# Reshaping a Nanobody Surface Against a Bacteriocin Immunity Protein

The target is a bacteriocin immunity protein from Lactobacillus.

Target sequence: MARKKKFPKGKSMIGVGALNELKPQNDNFVIKVRSLIDANPEVMANQTIMKFLELALFRANEGEPVNEVAKTLDDELSGYLVKNGFKAPKGVQGLQRELKQYTEVL

Starting nanobody, numbered sequentially from its first residue: QVQLQESGGGLVQAGGSLRLSCAASGYEQGIYILGWYRQAPGKEREFVAAIFQHYRTFYADSVKGRFTISRDNAKNTVYLQMNSLKPEDTAVYYCAAFHFDPPEVHYWGQGTQVTVSS

Folding the sequences together gives this model.
């Protein structure tokens, strides 16, 4: 079992309430993506889609701006969709709708 | 119902250029994804290029750097500029339109022939 840490230590990273809100956007994104995977077995069974999702989860956990992570993931999913003749596992379209919430900074 | 009308196909020499157009009608809202696919004799239909309503583009590796997709949202028209054409680009080119939200609905044009001679 190689999993040692589930979440960053909050107090050492976050000393004031305003700074806490910047980190929760990344945590919220991670929770939503994992919930989608858990709810959609066809997504979990698709190795290509899962590679995109796992990279996005990694980048979000590393603290990259969530709007950039979401934009890149949406590009990858969209590329998959068009390259596969508009066919994608159930749940991908729902995820892309959710990603728009994180890219609204545009 | 969305109807797609391709135009601009024809015969062109290798190294030459050709510009395809596809006008979409029958949809009052903007079409989310417009794209081009092609099918050579005896082969499966393959992806060429796509452009989103927000002008994001995607290309097949085989055409990157040679083909450019663009769209005019006011006219619901998509264009494919094909440069440095090769004999292996010979195919029937199909325009496609896709609506993002369920139900997943996509439409195909009737196709336009592109023939690249050596």
């Amino acid at each position: 079992m190689a999993r040692k840490k589930k979440f960053p230590k909050g107090k050492s990273m976050i000393g004031v309430g305003a700074l806490n809100e910047l980190k929760p956007q990344n945590d919220n994104f991670v929770i939503k993506v994992r919930s989608l995977i858990d709810a959609n077995p066809e997504v979990m069974a698709n190795q290509t889609i899962m590679k995109f999702l796992e990279l996005a989860l990694f980048r979000a956990n590393e603290g990259e701006p969530v709007n950039e992570v979401a934009k890149t993931l949406d590009d990858e999913l969209s590329g998959y969709l068009v390259k596969n003749g508009f066919k994608a596992p159930k749940g991908v379209q729902g995820l892309q709708r959710e990603l728009k919430q994180y890219t609204e900074v545009l | 119902q969305v109807q797609l009308q391709e135009s601009g196909g024809g015969l062109v020499q290798a190294g030459g250029s050709l510009r395809l157009s596809c006008a979409a009608s029958g949809y009052e809202q903007g079409i989310y994804i417009l794209g081009w696919y092609r099918q050579a004799p005896g082969k499966e239909r393959e992806f060429v290029a796509a452009i989103f309503q927000h002008y994001r583009t995607f290309y097949a590796d085989s055409v990157k750097g040679r083909f450019t997709i663009s769209r005019d949202n006011a006219k619901n028209t998509v264009y494919l500029q094909m440069n440095s054409l090769k004999p292996e680009d010979t195919a029937v080119y199909y325009c496609a339109a896709f609506h993002f939200d369920p139900p997943e609905v996509h439409y195909w044009g009737q196709g336009t022939q592109v023939t690249v001679s050596s």

Every structure and every binding effect described here is computed from models, not measured, so read each one as a prediction.

## The CDR3 loop

What happens when two aromatic residues of the binder's third variable loop, CDR3, become acidic, through p.Phe100Asp and p.His106Glu? The calculation disfavors this mutant, and the starting design remains the current lead. In the lead, Phe100 rests against the target's Gln96, while His106 sits against the target's Phe86. The mutant yields no binding pose that can be trusted, so its new contacts cannot be read. Nor can the result be pinned on either mutation.

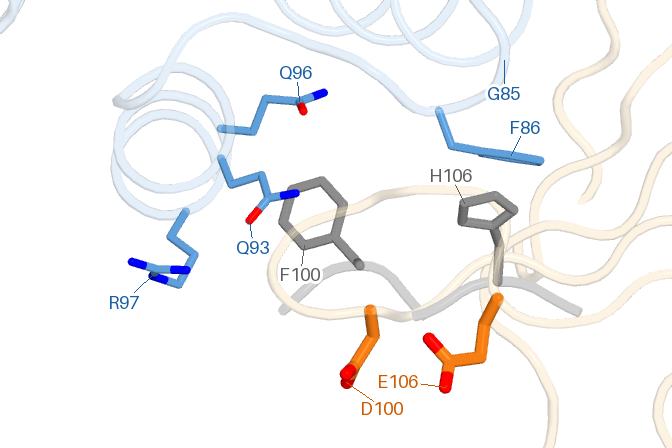
The mutations p.Phe100Asp and p.His106Glu near target residues Gly85, Phe86, Gln93, Gln96 and Arg97, with the variant laid onto the earlier design's pose; old side chains are gray, new ones orange and target residues blue. Each close-up shows one of several predicted models, with close polar atoms joined by dashes; the text follows the consensus of the predictions, so the two can differ.

Can the same loop trade two acids for uncharged side chains, through p.Asp101Tyr and p.Glu104Gln? This mutant is predicted to bind worse than the current lead, which stands. Asp101 makes only light contact with the target's Gln93 and Arg97, and Glu104 packs against Gln93. Again the model settles on no reliable pose. One plausible inference is that the loop misses negative charge near the positively charged Arg97, but the two mutations are not separated.

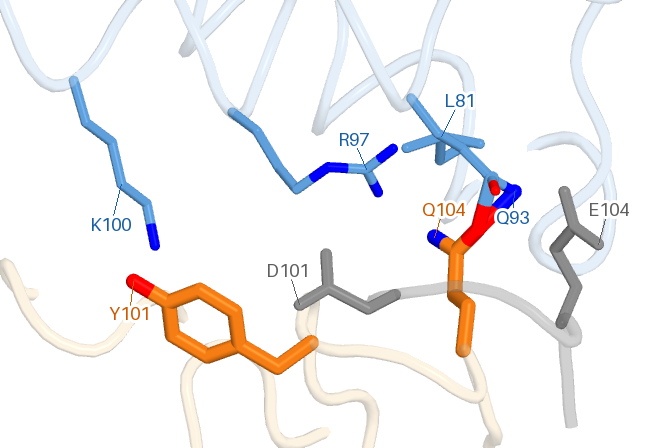
The mutations p.Glu104Gln and p.Asp101Tyr near target residues Leu81, Gln93, Arg97 and Lys100.

## From CDR2 across to CDR3

How does the interface respond to p.Tyr59Val in the second variable loop, CDR2, together with p.Phe98Gln in CDR3? The pair is predicted to diminish binding, and the lead is unchanged. Tyr59 only grazes the target's Lys83. Phe98 does more, packing against Leu81 and Phe86 of the target. No dependable pose emerges for the mutant. Glutamine is polar, so it is probably a poor substitute for phenylalanine beside two nonpolar side chains, though Tyr59 changes as well.

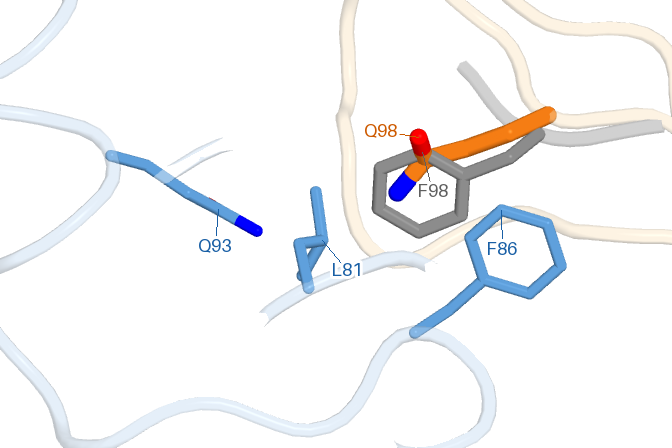
The mutation p.Phe98Gln near target residues Leu81, Phe86 and Gln93, with the variant laid onto the earlier design's pose.

What does a smaller nonpolar side chain do at CDR2 position 52, in p.Phe52Val alone? The calculation favors it, and this mutant becomes the current lead. Phe52 packs against the target's Ser78 and Val82, whereas Val52 just brushes Ser78. Elsewhere, the binder's Tyr32 gains a hydrogen bond to the target's Asp74, while Phe98 loses its packing on Leu81. The new hydrogen bond may help offset the lost packing, but the contacts do not fully explain the gain.

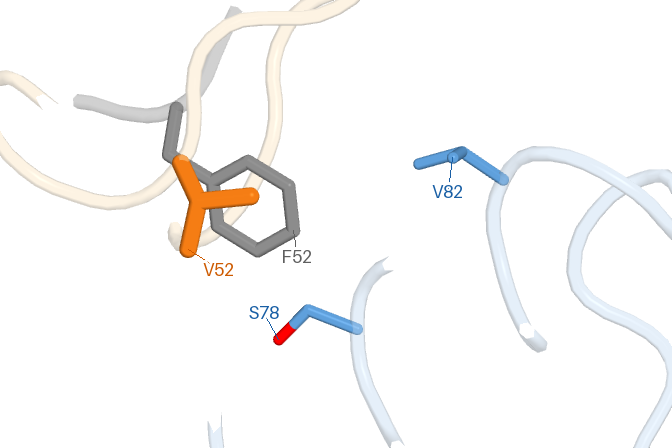
The mutation p.Phe52Val near target residues Ser78 and Val82.

## CDR3 and CDR1 side by side

What if three neighbors in CDR3 change at once, through p.Phe98Leu, p.His99Leu and p.Phe100Asp? The mutant is predicted to bind better, and all three mutations pass into the new lead. Leu98 packs against the target's Leu81, Phe86 and Gln93, where Phe98 was touching only Phe86. Residue 99, previously without steady contact, now makes a hydrogen bond to Gln93 through its backbone. Phe100 had packed on Gln93, Gln96 and Lys100; Asp100 instead forms a salt bridge with Lys100 and a backbone hydrogen bond to Arg97. Tyr32 also gains packing on Gln96, while Arg56 loses its packing on Asp75. Opposite charges at Asp100 and Lys100 offer a likely part of the reason, but the three mutations share the credit.

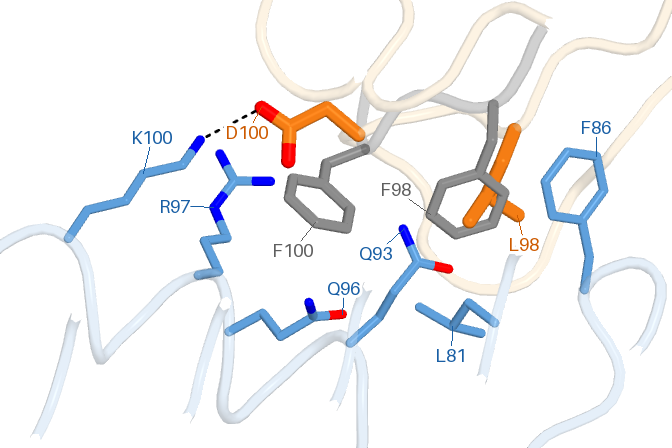
The mutations p.Phe100Asp and p.Phe98Leu near target residues Leu81, Phe86, Gln93, Gln96, Arg97 and Lys100.

Does the first variable loop, CDR1, prefer a positive charge to an aromatic ring at position 32, as in p.Tyr32Lys? On its own, this mutation is predicted to boost binding, and it is carried forward. That is not obvious from the contacts. Tyr32 hydrogen-bonds to the target's Asp74 and Gln96 and packs on Gln96, whereas Lys32 makes only slight contact with Gln93 and Gln96. The nearby Ile33 also loses its packing on Leu81. A positive charge in the neighborhood of the acidic Asp74 may be helpful, although no salt bridge appears in the model.

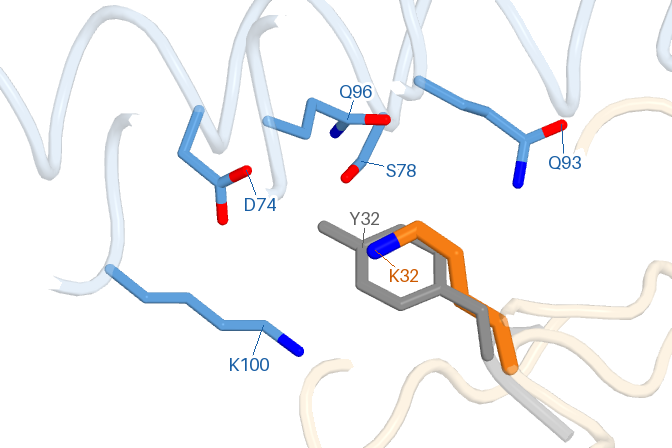
The mutation p.Tyr32Lys near target residues Asp74, Ser78, Gln93, Gln96 and Lys100.

Could another acid in CDR3 exploit the target's Arg97, through p.Pro102Asp alone? The calculation disfavors it, so the lead keeps Pro102. The proline has no steady target contact, and Asp102 reaches Arg97 only lightly. Meanwhile, Arg56 loses its salt bridge with Asp75, Phe58 its packing on Ser78, and Leu98 its packing on Leu81. The weak new contact between opposite charges probably does not repay those losses.

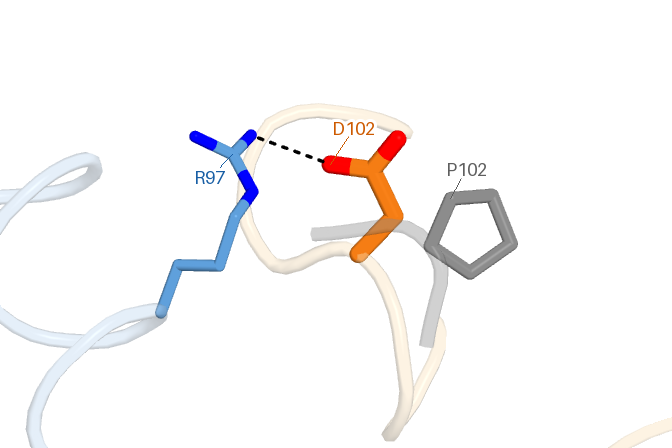
The mutation p.Pro102Asp near target residue Arg97, with the old binder laid onto the new pose.

What do p.Glu28Thr in CDR1 and p.His106Asp in CDR3 do together? They are predicted to bind better, and the pair enters the current lead. Position 28 has no steady target contact before or after. Asp106 still packs against the target's Phe86, as His106 did. The gains lie elsewhere: Asp100 adds a hydrogen bond to Gln93, and the binder's Trp108 now packs on Phe86. These extra contacts may contribute, but neither mutation can be credited separately.

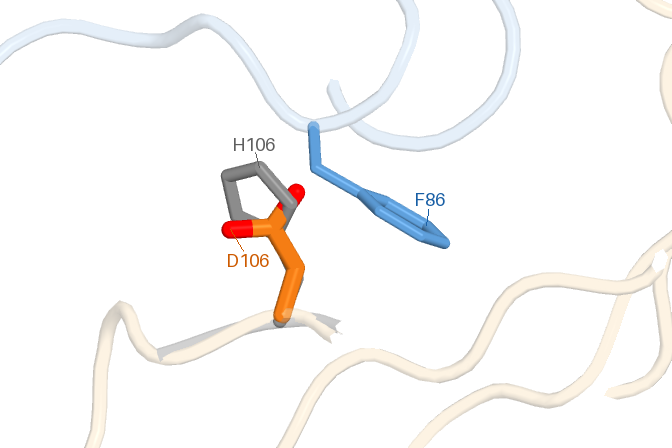
The mutation p.His106Asp near target residue Phe86.

## The CDR2 tip and its neighbors

What follows from a smaller tip on CDR2, made by p.His54Asn and p.Tyr55Gly? The mutant is favored by the calculation and becomes the current lead. His54 has no steady target contact, while Asn54 lightly touches Asp74 and Asp75. Position 55 stays out of steady contact with either residue. Asparagine's polarity is compatible with those acidic neighbors, but so light a touch leaves much of the gain unexplained.

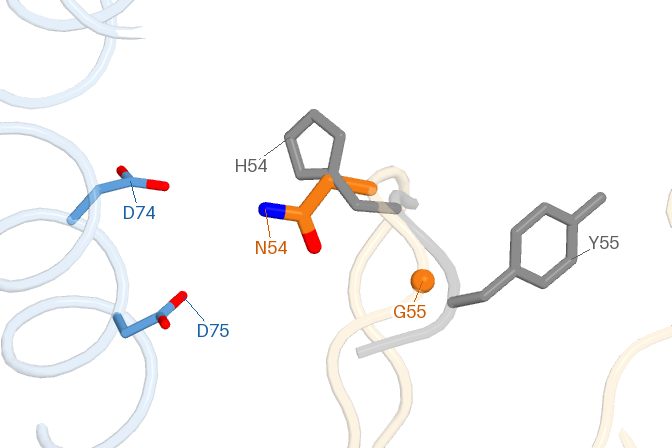
The mutations p.His54Asn and p.Tyr55Gly near target residues Asp74 and Asp75.

Can CDR2 take a larger ring and CDR3 a new charge, through p.Phe58Trp and p.Ala97Asp? This mutant is predicted to bind far worse, and the lead holds. Phe58 packs against the target's Ser78, Gly79 and Val82, while Ala97 lightly touches Phe86. The model finds no convincing pose for the mutant. Tryptophan's extra bulk may be hard to fit at position 58, but the new charge at position 97 is an equally open suspect.

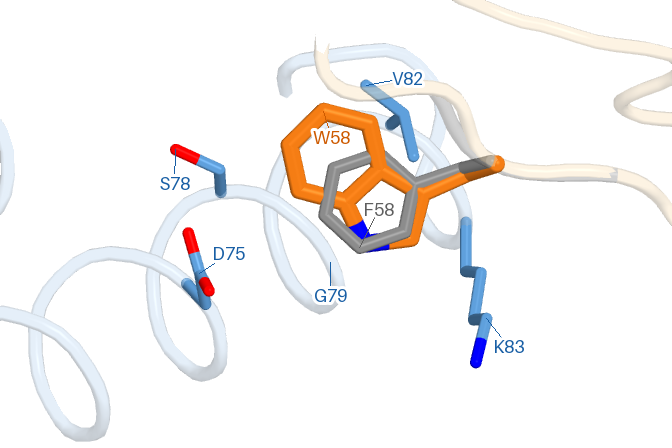
The mutation p.Phe58Trp near target residues Asp75, Ser78, Gly79, Val82 and Lys83, with the variant laid onto the earlier design's pose.

How do three mutations spread over the three loops, p.Lys32Arg, p.Phe58Leu and p.Pro103His, behave together? The calculation strongly disfavors them, and none is kept. Arg32 actually gains a hydrogen bond to the target's Gln96 and packs on it, where Lys32 makes only light contacts. Leu58, however, keeps Val82 but loses Ser78 and Gly79, and His103 loses the packing Pro103 had on Gln93. Phe47 also gives up Lys83, and Glu104 its backbone hydrogen bond to Gln93. Leucine lacks phenylalanine's aromatic ring, which may account for some of the lost packing; the combination hides each mutation's share.

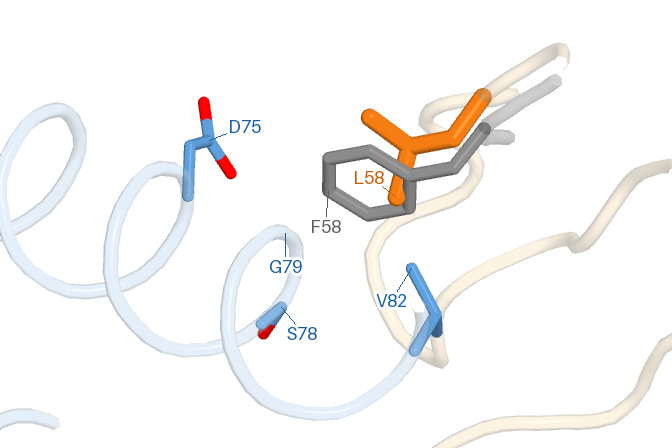
The mutation p.Phe58Leu near target residues Asp75, Ser78, Gly79 and Val82.

## Charge and packing across the loops

What becomes of CDR3 without two of its acids, after p.Asp100Gly and p.Glu104Val? The mutant is predicted to bind far worse, leaving the lead in place. Asp100 forms a salt bridge with the target's Lys100; Gly100 merely grazes Arg97. Glu104 packs on Lys90, hydrogen-bonds through its side chain to the backbone of Gly91, and uses its own backbone to bond to Gln93. Val104 retains only packing, on Gln93. Ile33 gains contact with Ser78, but Arg56 loses its salt bridge with Asp75. Neither replacement can supply a negative charge opposite the target's lysines, a likely cost, though the two mutations' effects are not separated.

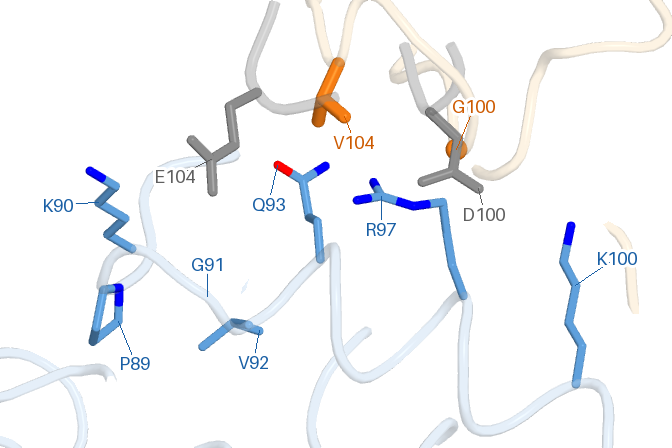
The mutations p.Glu104Val and p.Asp100Gly near target residues Pro89, Lys90, Gly91, Val92, Gln93, Arg97 and Lys100.

Can an aromatic ring return at position 32 while position 58 becomes small and polar, through p.Lys32Phe and p.Phe58Ser? The calculation strongly disfavors the pair, and the lead is retained. Phe32 packs on the target's Gln96, replacing lysine's light touches on Asp74, Ser78, Gln93 and Gln96. Ser58 barely reaches Val82 and loses Ser78 and Gly79. Serine is probably too small and polar to replace phenylalanine's packing, although the change at position 32 may matter too.

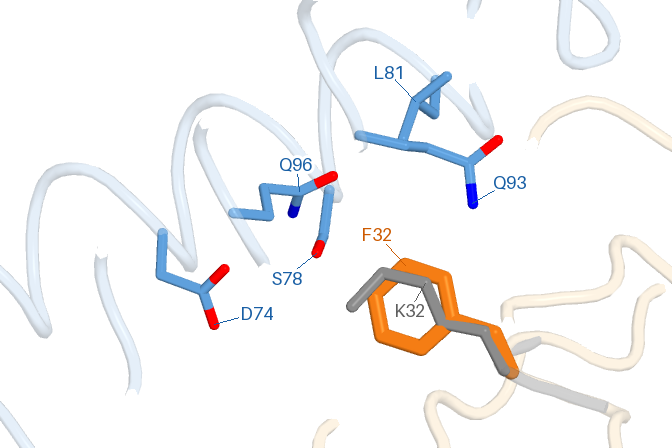
The mutations p.Lys32Phe and, in the same mutant, p.Phe58Ser are set against the region of target residues Asp74, Ser78, Leu81, Gln93 and Gln96, with position 32 in close-up.

What if nonpolar residues are exchanged for other nonpolar residues, in p.Ile33Leu and p.Leu99Phe? The mutant is predicted to bind far worse and is set aside. Yet Leu33 packs on the target's Leu81, Val82 and Phe86 just as Ile33 does, and Phe99 preserves the backbone hydrogen bond to Gln93. The listed contacts give no explanation, and the pair leaves the responsible mutation unknown.

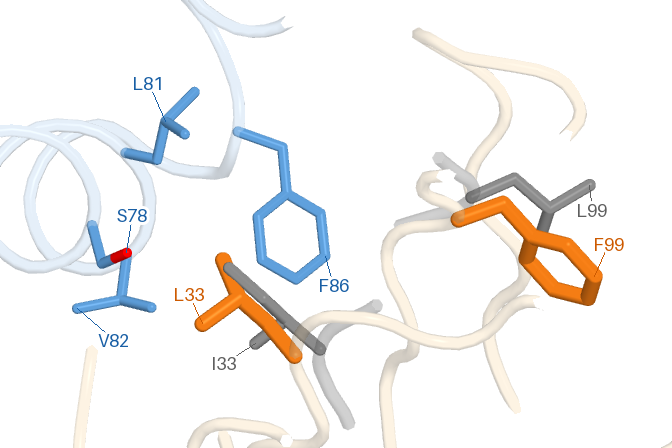
The mutations p.Ile33Leu and p.Leu99Phe near target residues Ser78, Leu81, Val82 and Phe86.

Does the interface accept an uncharged residue in CDR1 with an aromatic one in CDR3, through p.Lys32Thr and p.Leu98Phe? Binding is predicted to diminish greatly, so the lead stays. Thr32 has no steady target contact. Phe98 packs on Leu81, Phe86 and Gln93, the same residues as Leu98. Glu104 gains packing on Gln93 as Pro103 loses it. The lost positive charge at position 32 may contribute, but a penalty from Phe98 cannot be excluded.

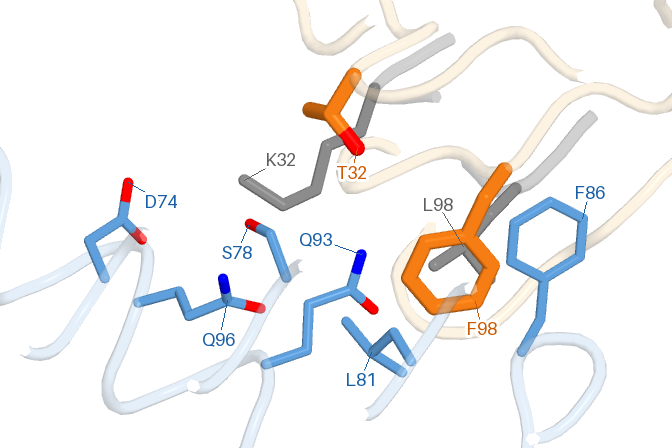
The mutations p.Leu98Phe and p.Lys32Thr near target residues Asp74, Ser78, Leu81, Phe86, Gln93 and Gln96.

Can polar side chains replace two CDR3 leucines, through p.Leu98Lys and p.Leu99Ser? The mutant is predicted to bind worse than the current lead, which is not replaced. Lys98 gains a hydrogen bond to the target's Gln93 and still packs on Phe86 and Gln93, but loses Leu81. Ser99 loses the backbone hydrogen bond to Gln93. Ile33 gains Ser78 and Glu104 gains packing on Gln93, while Pro103 loses that packing and Glu104 its backbone bond there. Lysine's charge is probably a poor match for nonpolar Leu81, though both leucines change together.

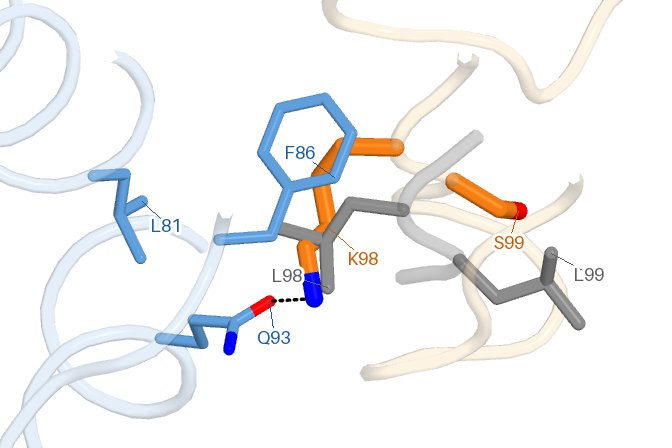
The mutations p.Leu98Lys and p.Leu99Ser near target residues Leu81, Phe86 and Gln93.

## The complete interface

The best design overall is the lead completed by p.His54Asn and p.Tyr55Gly. It also carries p.Glu28Thr, p.Tyr32Lys, p.Phe52Val, p.Phe98Leu, p.His99Leu, p.Phe100Asp and p.His106Asp. It is predicted to bind far better than the starting design, with a confidently modeled interface.

Final nanobody sequence: QVQLQESGGGLVQAGGSLRLSCAASGYTQGIKILGWYRQAPGKEREFVAAIVQNGRTFYADSVKGRFTISRDNAKNTVYLQMNSLKPEDTAVYYCAALLDDPPEVDYWGQGTQVTVSS

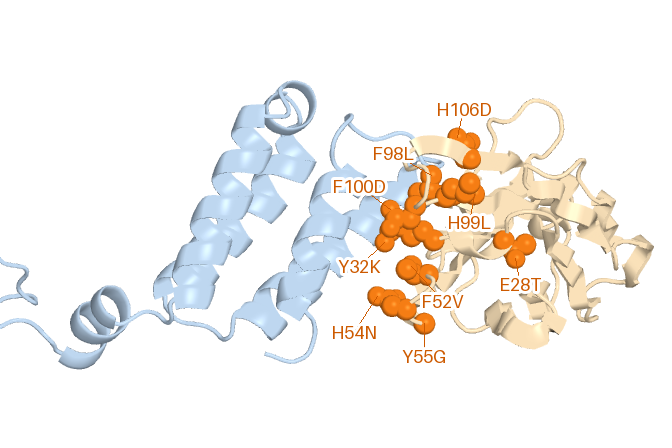
The whole final complex, with the target in pale blue, the binder in pale orange and the side chains that differ from the start as orange spheres.

## What this target wants from a binder

The predictions favor a nonpolar center bordered by well-placed charges. Ile33, Phe58 and Leu98 serve the target's nonpolar patch around Leu81, Val82 and Phe86. Phe58 deserves particular care: tryptophan, leucine and serine are all strongly disfavored there, though always alongside other mutations. At position 98, leucine is the best-supported choice; polar glutamine and lysine appear only in disfavored mutants, and phenylalanine's own effect remains unclear. Bulk is not always welcome, since valine is favored over phenylalanine at position 52 when tested alone.

On the charged side, the models favor acids at positions 100 and 104, facing Lys100 and Lys90. Asp100 still depends on its context, because it appears in both favored and disfavored combinations. Lys32 is favored over tyrosine in a direct test, and its replacements by arginine, phenylalanine and threonine all occur in strongly disfavored mutants. Arg56, never mutated here, pairs with Asp75 and is sensibly kept.

Avoid adding an acid at position 102, the clearest single warning, and avoid assuming that preserved contacts mean preserved predicted binding: the Ile33 and Leu99 swaps show otherwise.